A tyrosine on a helix of the sulfurtransferase TusE, from an unclassified Bacteroidota, marks the site, with an arginine and a glutamate close by. The binder is a nanobody.

Target sequence: MATIELGGKVFEIDGDGFLTDPAVWNDEVATLFAKADGIEEMNDKHWAIVRIIRNNFEEKGNAPMIRMICQETGLKLREIYELFPLGPARGACRVAGLPKPDGCV

Starting nanobody: QVQLVESGGGLVQAGGSLRLSCAASGFTVSDSAMRWYRQAPGKEREWVAAITPSGYLKYYADSVKGRFTISRDNAKNTVYLQMNSLKPEDTAVYYCNVAIFDDDDSEEEYWGQGTQVTVSA

Predicted structure:
């Protein structure tokens, strides 16, 4: 079991940096994880992506397909990488407080 | 076939500088987000820097911000990491990384073999 300290708070994470207990996640936690990836402030597009991912996880228990994120936001895949440089999985899903995705995102 | 080959590592005294290179083949660096990671002995691999497909946005981990600069040369299909004001804590194997989506909406990550950077006190 690993931990990370962000903004003076300690979070339990897996070996790839994903939050191990999704129940501790909230908007503040999301901003702290985003800052760890160099995203100093999350804009409306960042939040749109994170909300889609979080809602899908809470409803279906997994990360959404990247195609769904692009369709719902109107963003191209390249634009998602502009916003989350580590991509939809290591970047956006991690910021959304998901456990490590098992497949496509 | 996607390949990433890092070079430019070495031994340097604290306060010194090195420039790492990542020569890419099998894809175009400006079509993808390119990243640098590092792994120190006994530690997990950690993200260091990224440059976005547009090249307009560059991101850095707090531990290197202000000291490291990521850049790329599209004509050479090569990404760079300029490391200044090096500290012993920067000692690690540095890896270049890319993620590419295939036809099935699967993200495939590719890693180079790494280049050793050793910073002596």
């Amino acid at each position: 079991m690993a931990t990370i300290e962000l903004g003076g708070k300690v979070f339990e994470i897996d070996g790839d940096g994903f939050l191990t207990d999704p129940a501790v996640w909230n908007d503040e936690v999301a901003t702290l994880f985003a800052k760890a990836d160099g995203i100093e402030e999350m804009n409306d597009k960042h939040w749109a992506i994170v909300r889609i991912i979080r809602n899908n996880f809470e409803e279906k228990g997994n990360a959404p397909m990247i195609r769904m994120i692009c369709q719902e936001t109107g963003l191209k895949l390249r634009e998602i990488y502009e916003l989350f440089p580590l991509g939809p999985a290591r970047g956006a899903c991690r910021v959304a407080g998901l456990p490590k995705p098992d497949g496509c995102v | 076939q996607v390949q990433l080959v890092e070079s430019g590592g070495g031994l340097v005294q604290a306060g010194g500088s090195l420039r790492l290179s990542c020569a890419a083949s099998g894809f175009t660096v400006s079509d993808s987000a390119m990243r640098w990671y590092r792994q120190a002995p006994g530690k997990e691999r950690e993200w260091v820097a990224a440059i976005t497909p547009s090249g307009y946005l560059k991101y850095y981990a707090d531990s290197v911000k202000g000291r490291f600069t990521i850049s790329r040369d599209n004509a050479k299909n090569t990404v760079y990491l300029q490391m200044n004001s090096l500290k012993p804590e920067d000692t690690a194997v540095y890896y270049c990384n890319v993620a590419i989506f295939d036809d099935d909406d699967s993200e495939e990550e590719y890693w180079g073999q790494g280049t050793q950077v050793t910073v002596s006190a």

All structures and binding changes here come from computation, and none has been observed experimentally. Numbering runs sequentially along each chain rather than by an antibody scheme. Every mutation is in the binder, and each mutant is built on and compared with the current lead, at first the starting nanobody.

## P53Y

P53Y in CDR2 is predicted to impair binding severely. The original proline rests against target Tyr81, whereas the mutant cannot be placed reliably. A large ring may not fit here, or the loop may need proline's rigidity.

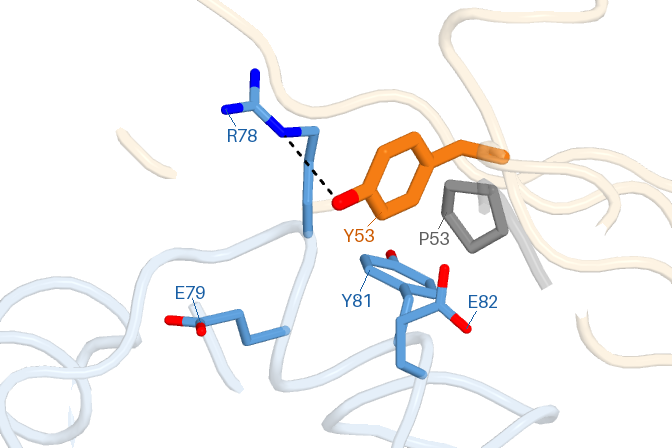
P53Y near target Arg78, Tyr81 and Glu82, with the old side chain gray, the new one orange and target residues blue. In every panel, a dashed line is a polar contact in that particular model; a bond that most other predictions lack is treated as absent in the text.

## S54D and L57Y

Together, S54D and L57Y in CDR2 are expected to hurt badly. Binder Ser54 hydrogen-bonds to target Glu82 and Leu57 leans on it, but the mutant has no dependable pose. An aspartate could repel the glutamate, though the tyrosine may share the blame.

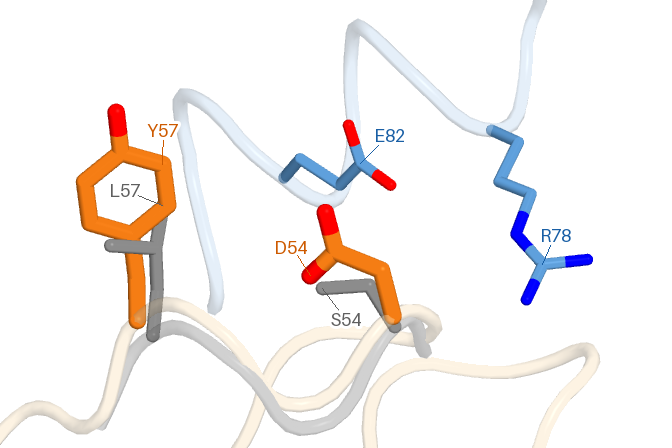
S54D and L57Y beside target Arg78 and Glu82.

## R35S

R35S in CDR1 is computed to be unfavorable. The arginine hydrogen-bonds to the backbone of target Pro85 and Leu86 and lies against Leu86. Serine only grazes Leu86 and is probably too short to reach those backbone groups.

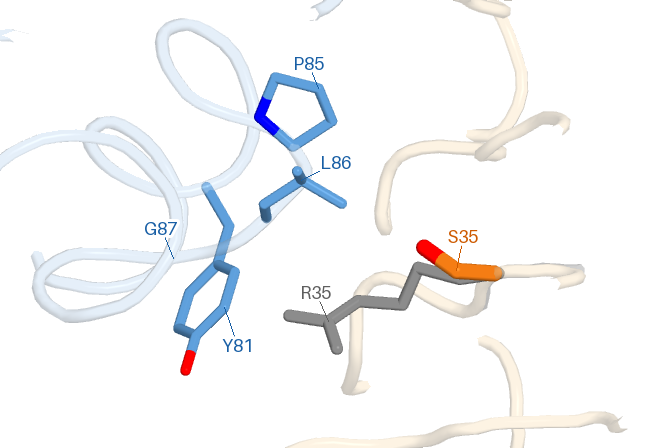
R35S with target Pro85, Leu86 and Gly87.

## F101L and E107P

The CDR3 pair F101L and E107P is predicted to improve binding. Binder Phe101 touches target Ile66, Leu77, Tyr81 and Pro88, while leucine touches Leu77, Arg78 and Tyr81. Binder Glu107 hydrogen-bonds to Tyr81, whereas proline nestles against Ile66, Leu77 and Tyr81.

Nonpolar cover seems to suit this greasy patch, even though binder Arg35 now sits near the like charge of target Arg90. Neither mutation can be credited alone, and both enter the current lead.

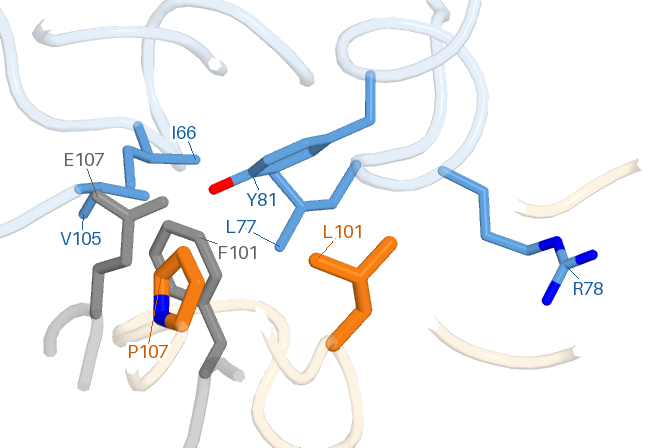
F101L and E107P with target Ile66, Leu77, Arg78 and Tyr81, the old binder overlaid on the new pose.

## Y59H

Y59H in CDR2 is computed to be strongly unfavorable. The tyrosine lies across target Gly38, Ile39 and Pro85 and hydrogen-bonds to the Glu82 backbone. Histidine keeps Pro85 and bonds to the Gly38 backbone, but apparently cannot span to Ile39 and Glu82. Binder Leu57 also leaves Glu82, and a new backbone bond from Pro53 to target Arg78 does not compensate.

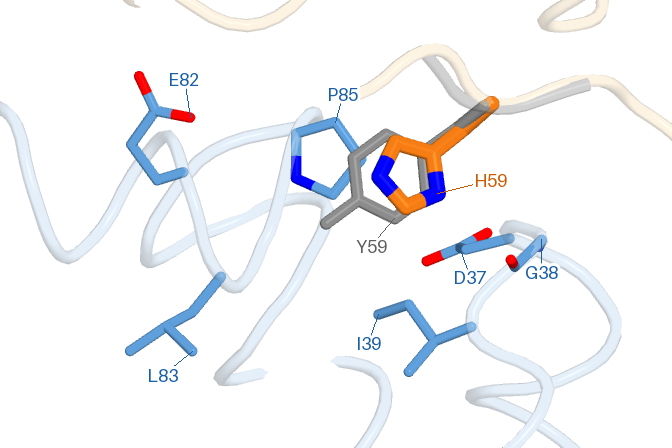
Y59H among target Gly38, Ile39, Glu82 and Pro85.

## S54M

S54M is expected to hurt. Methionine retains the backbone hydrogen bond to target Glu82 but replaces the serine hydroxyl's bond with simple contact. The carboxylate likely prefers a donor to a nonpolar neighbor.

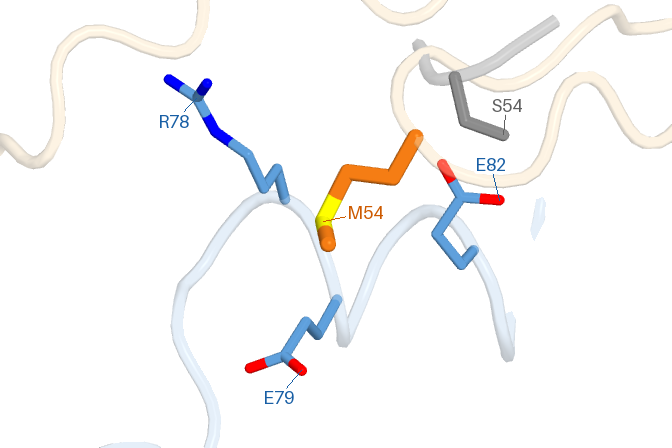
S54M near target Arg78 and Glu82.

## N97W

A large loss of binding is predicted for N97W, at the base of CDR3. Asparagine merely brushes target Arg90, and tryptophan does no more with Tyr81. Elsewhere, binder Pro53 meets target Glu82, but Leu57 loses it and Tyr59 loses target Ile39. The bulk may be disturbing the interface indirectly.

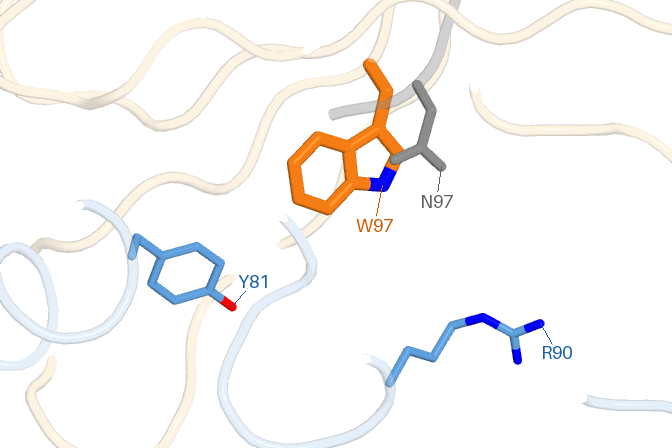
N97W with target Tyr81 and Arg90.

## A99I

A99I in CDR3 is expected to hurt greatly. The alanine sits against target Tyr81, and with isoleucine no trustworthy complex emerges. There is probably little room beside the ring.

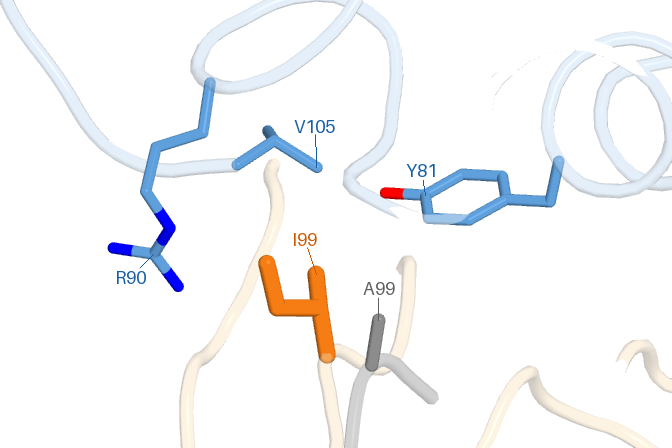
A99I overlaid on the earlier pose, near target Tyr81 and Arg90.

## P53I

P53I is computed to be highly unfavorable. Isoleucine trades proline's contact with target Tyr81 for contact with Arg78 and a backbone hydrogen bond to Glu82, while binder Leu57 comes away from Glu82. As with tyrosine, the loop may be missing proline's compact, constrained shape.

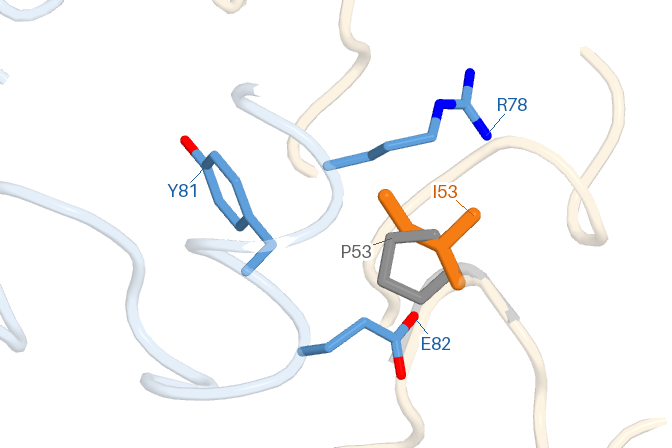
P53I with target Arg78, Tyr81 and Glu82.

## Y59V and L101Y

Combining Y59V with L101Y is predicted to impair binding. Valine still touches target Gly38 and Pro85 but gives up Ile39 and the bond to the Glu82 backbone. Binder Thr52 and Pro53 gain contacts as Leu57 loses Glu82. Tyr101 keeps leucine's partners, so position 59 is the likelier cause, although the effects are not separated.

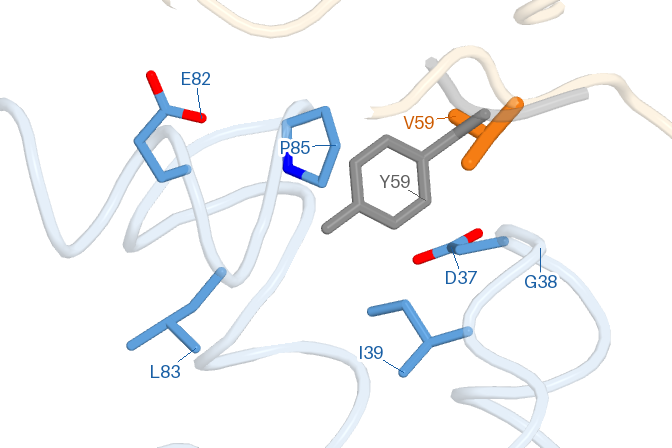
Y59V among target Gly38, Ile39, Glu82 and Pro85.

## A33I

For A33I in CDR1, the computed effect is very unfavorable. Both side chains touch target Tyr81, but in the mutant binder Pro53 moves from Tyr81 to Glu82 and Arg35 loses its bond to the target Leu86 backbone. The larger residue seems to wedge its neighbors aside.

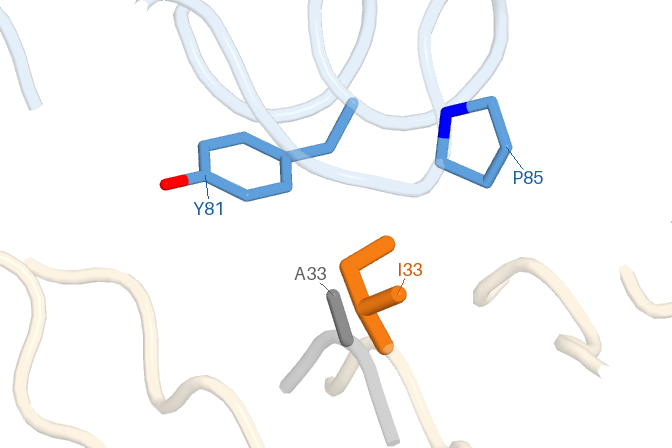
A33I beside target Tyr81 and Pro85.

## L101I

L101I is expected to help. Isoleucine meets the same target residues as leucine, Leu77, Arg78 and Tyr81, so the contacts do not explain the gain. Branching nearer the backbone might fit better or steady CDR3. The current lead takes on this mutation.

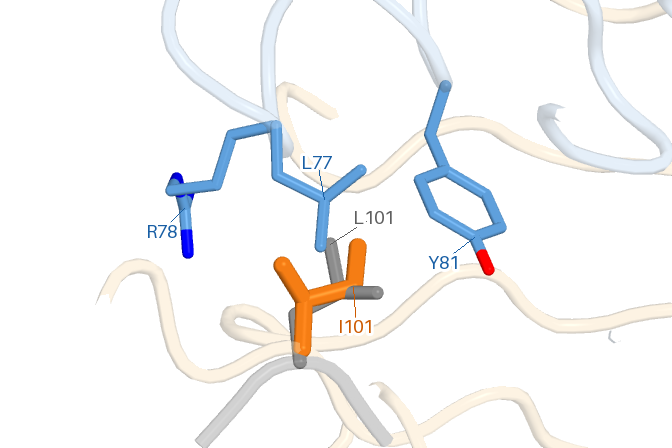
L101I against target Leu77, Arg78 and Tyr81.

## Y59L and D104Q

Y59L, paired with D104Q in CDR3, is predicted to impair binding sharply. Of the tyrosine's partners, leucine keeps only target Pro85. Binder Asp104 has a backbone hydrogen bond to target Arg67, while glutamine finds no lasting partner. The nanobody shifts, with Pro53 leaving target Tyr81 and Leu57 leaving Glu82. Either mutation could contribute.

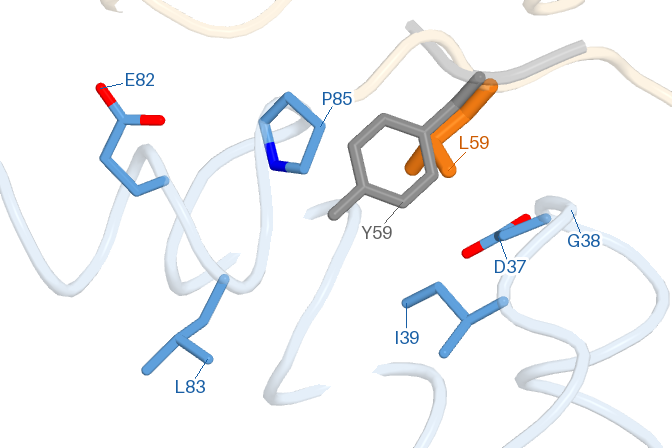
Y59L among target Gly38, Ile39, Glu82 and Pro85.

## Y59K

Y59K is expected to hurt considerably. Lysine touches target Gly38 and Pro85 and bonds to the Gly38 backbone, yet forms no salt bridge with the nearby acids. The tyrosine's links to Ile39 and Glu82 disappear, as does binder Leu57's contact with Glu82. A flexible chain seems a poor substitute for a ring tipped with a hydroxyl.

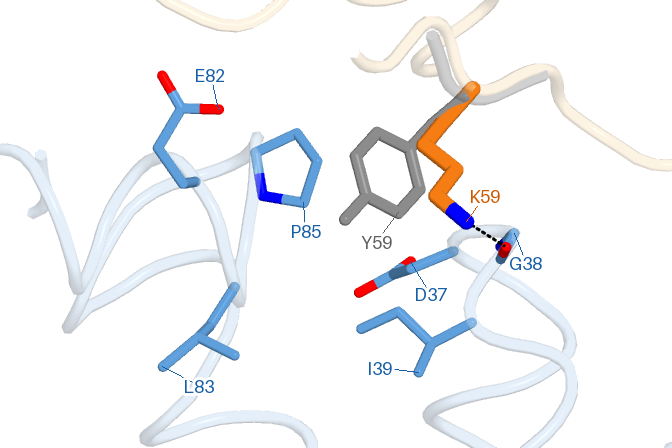
Y59K with target Asp37, Gly38, Ile39, Glu82 and Pro85.

## D31I

D31I in CDR1 is computed to be markedly unfavorable. In the current lead the aspartate has a backbone hydrogen bond to target Arg78, with which it forms a salt bridge in the starting design. The mutant's placement is unreliable, so lost charge attraction is only a possible explanation.

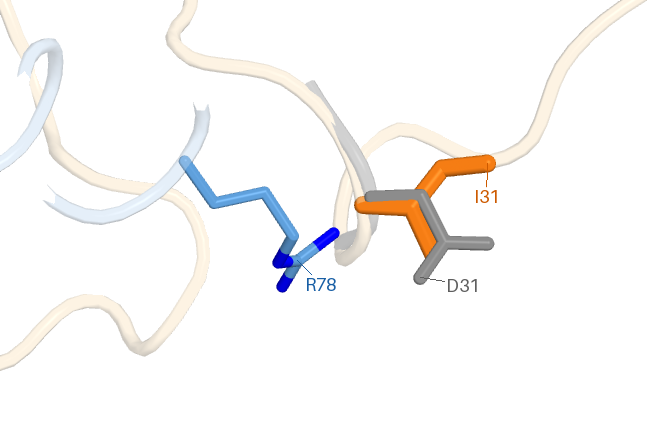
D31I overlaid on the earlier pose, beside target Arg78.

## P53I and L57F

P53I with L57F is predicted to impair binding heavily. Binder Pro53 contacts target Tyr81 and Leu57 contacts Glu82, but the mutant settles into no credible pose. P53I is already costly alone, so this says little about phenylalanine.

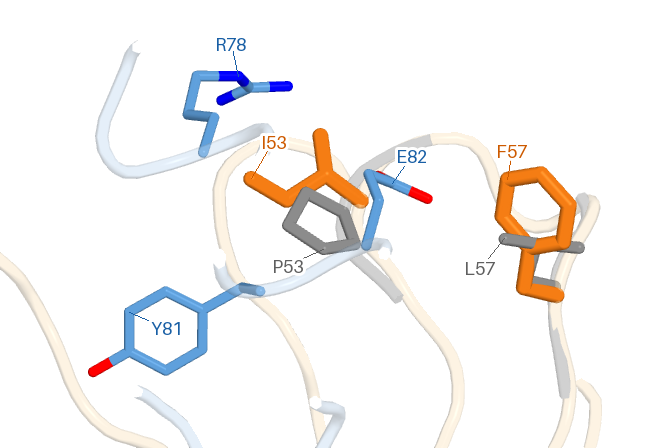
P53I and L57F overlaid on the earlier pose, near target Arg78, Tyr81 and Glu82.

## L57N

The computed effect of L57N is favorable. Where leucine simply leans on target Glu82, asparagine hydrogen-bonds to it, and an amide donor plausibly suits the carboxylate better. The gain comes despite lost contacts between binder Pro53 and target Tyr81, and between binder Glu44 and target Gly15. Asn57 joins the current lead.

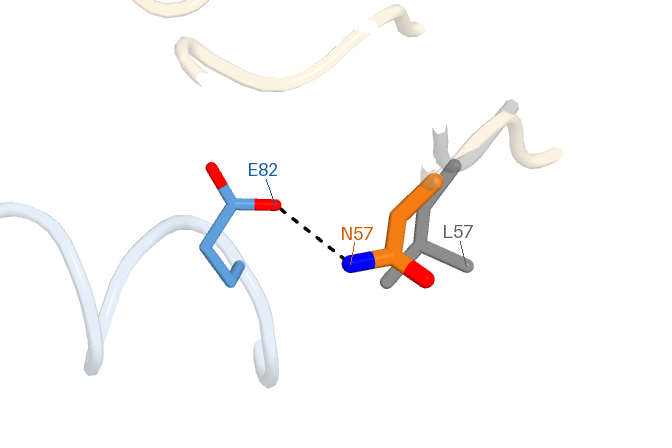
L57N beside target Glu82.

## Y59H with Asn57 in place

On the updated lead, Y59H is again expected to hurt, though less than before. Histidine touches target Gly38 and Pro85 and bonds to the Gly38 backbone, and binder Thr52 gains contact with Pro85. The tyrosine's reach to Ile39 and the Glu82 backbone is still missing, so the current lead keeps Tyr59.

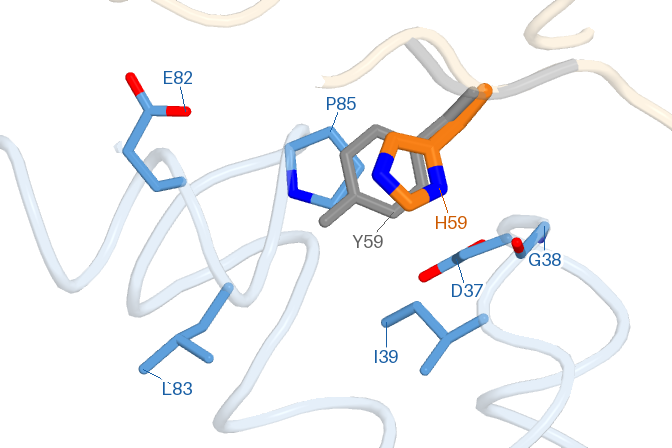
Y59H among target Gly38, Ile39, Glu82 and Pro85.

## What the predictions favor

The best design carries L57N, F101I and E107P. It is predicted to bind far better than the starting nanobody, with a confidently modelled interface.

Final nanobody: QVQLVESGGGLVQAGGSLRLSCAASGFTVSDSAMRWYRQAPGKEREWVAAITPSGYNKYYADSVKGRFTISRDNAKNTVYLQMNSLKPEDTAVYYCNVAIIDDDDSPEEYWGQGTQVTVSA

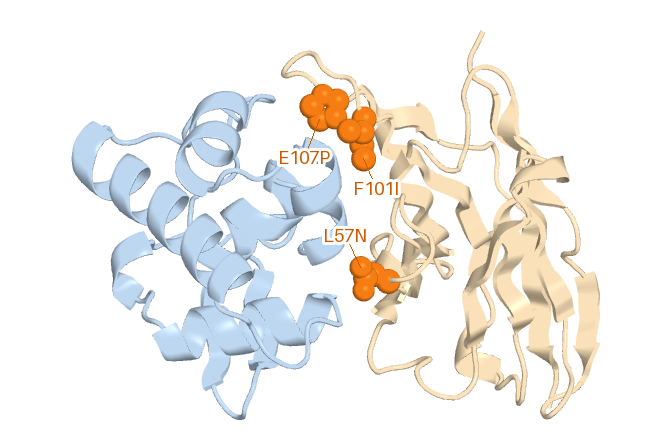
The whole final complex, with the target pale blue, the binder pale orange and side chains that differ from the start as orange spheres.

Around target Tyr81, the predictions favor close nonpolar packing: alanines at binder positions 33 and 99, with Ile101 and Pro107 extending the cover to target Leu77 and Ile66. For target Glu82, they favor small, neutral hydrogen-bond donors, here binder Thr52, Ser54 and Asn57.

Binder Tyr59 bridges target Gly38, Ile39, Pro85 and the Glu82 backbone, which no tested replacement manages. Binder Arg35 supplies long-reaching donors for the backbone of target Pro85 and Leu86, with Trp47 against Asp37 and Leu86. Salt bridges from binder Lys65 to target Glu40 and from binder Glu109 to target Arg90 remain in the final model, though neither is tested.

The changes to avoid in the binder are added bulk at 33, 97 or 99, replacing Pro53 or Tyr59, shortening Arg35, and putting a greasy side chain in place of Asp31 or Ser54.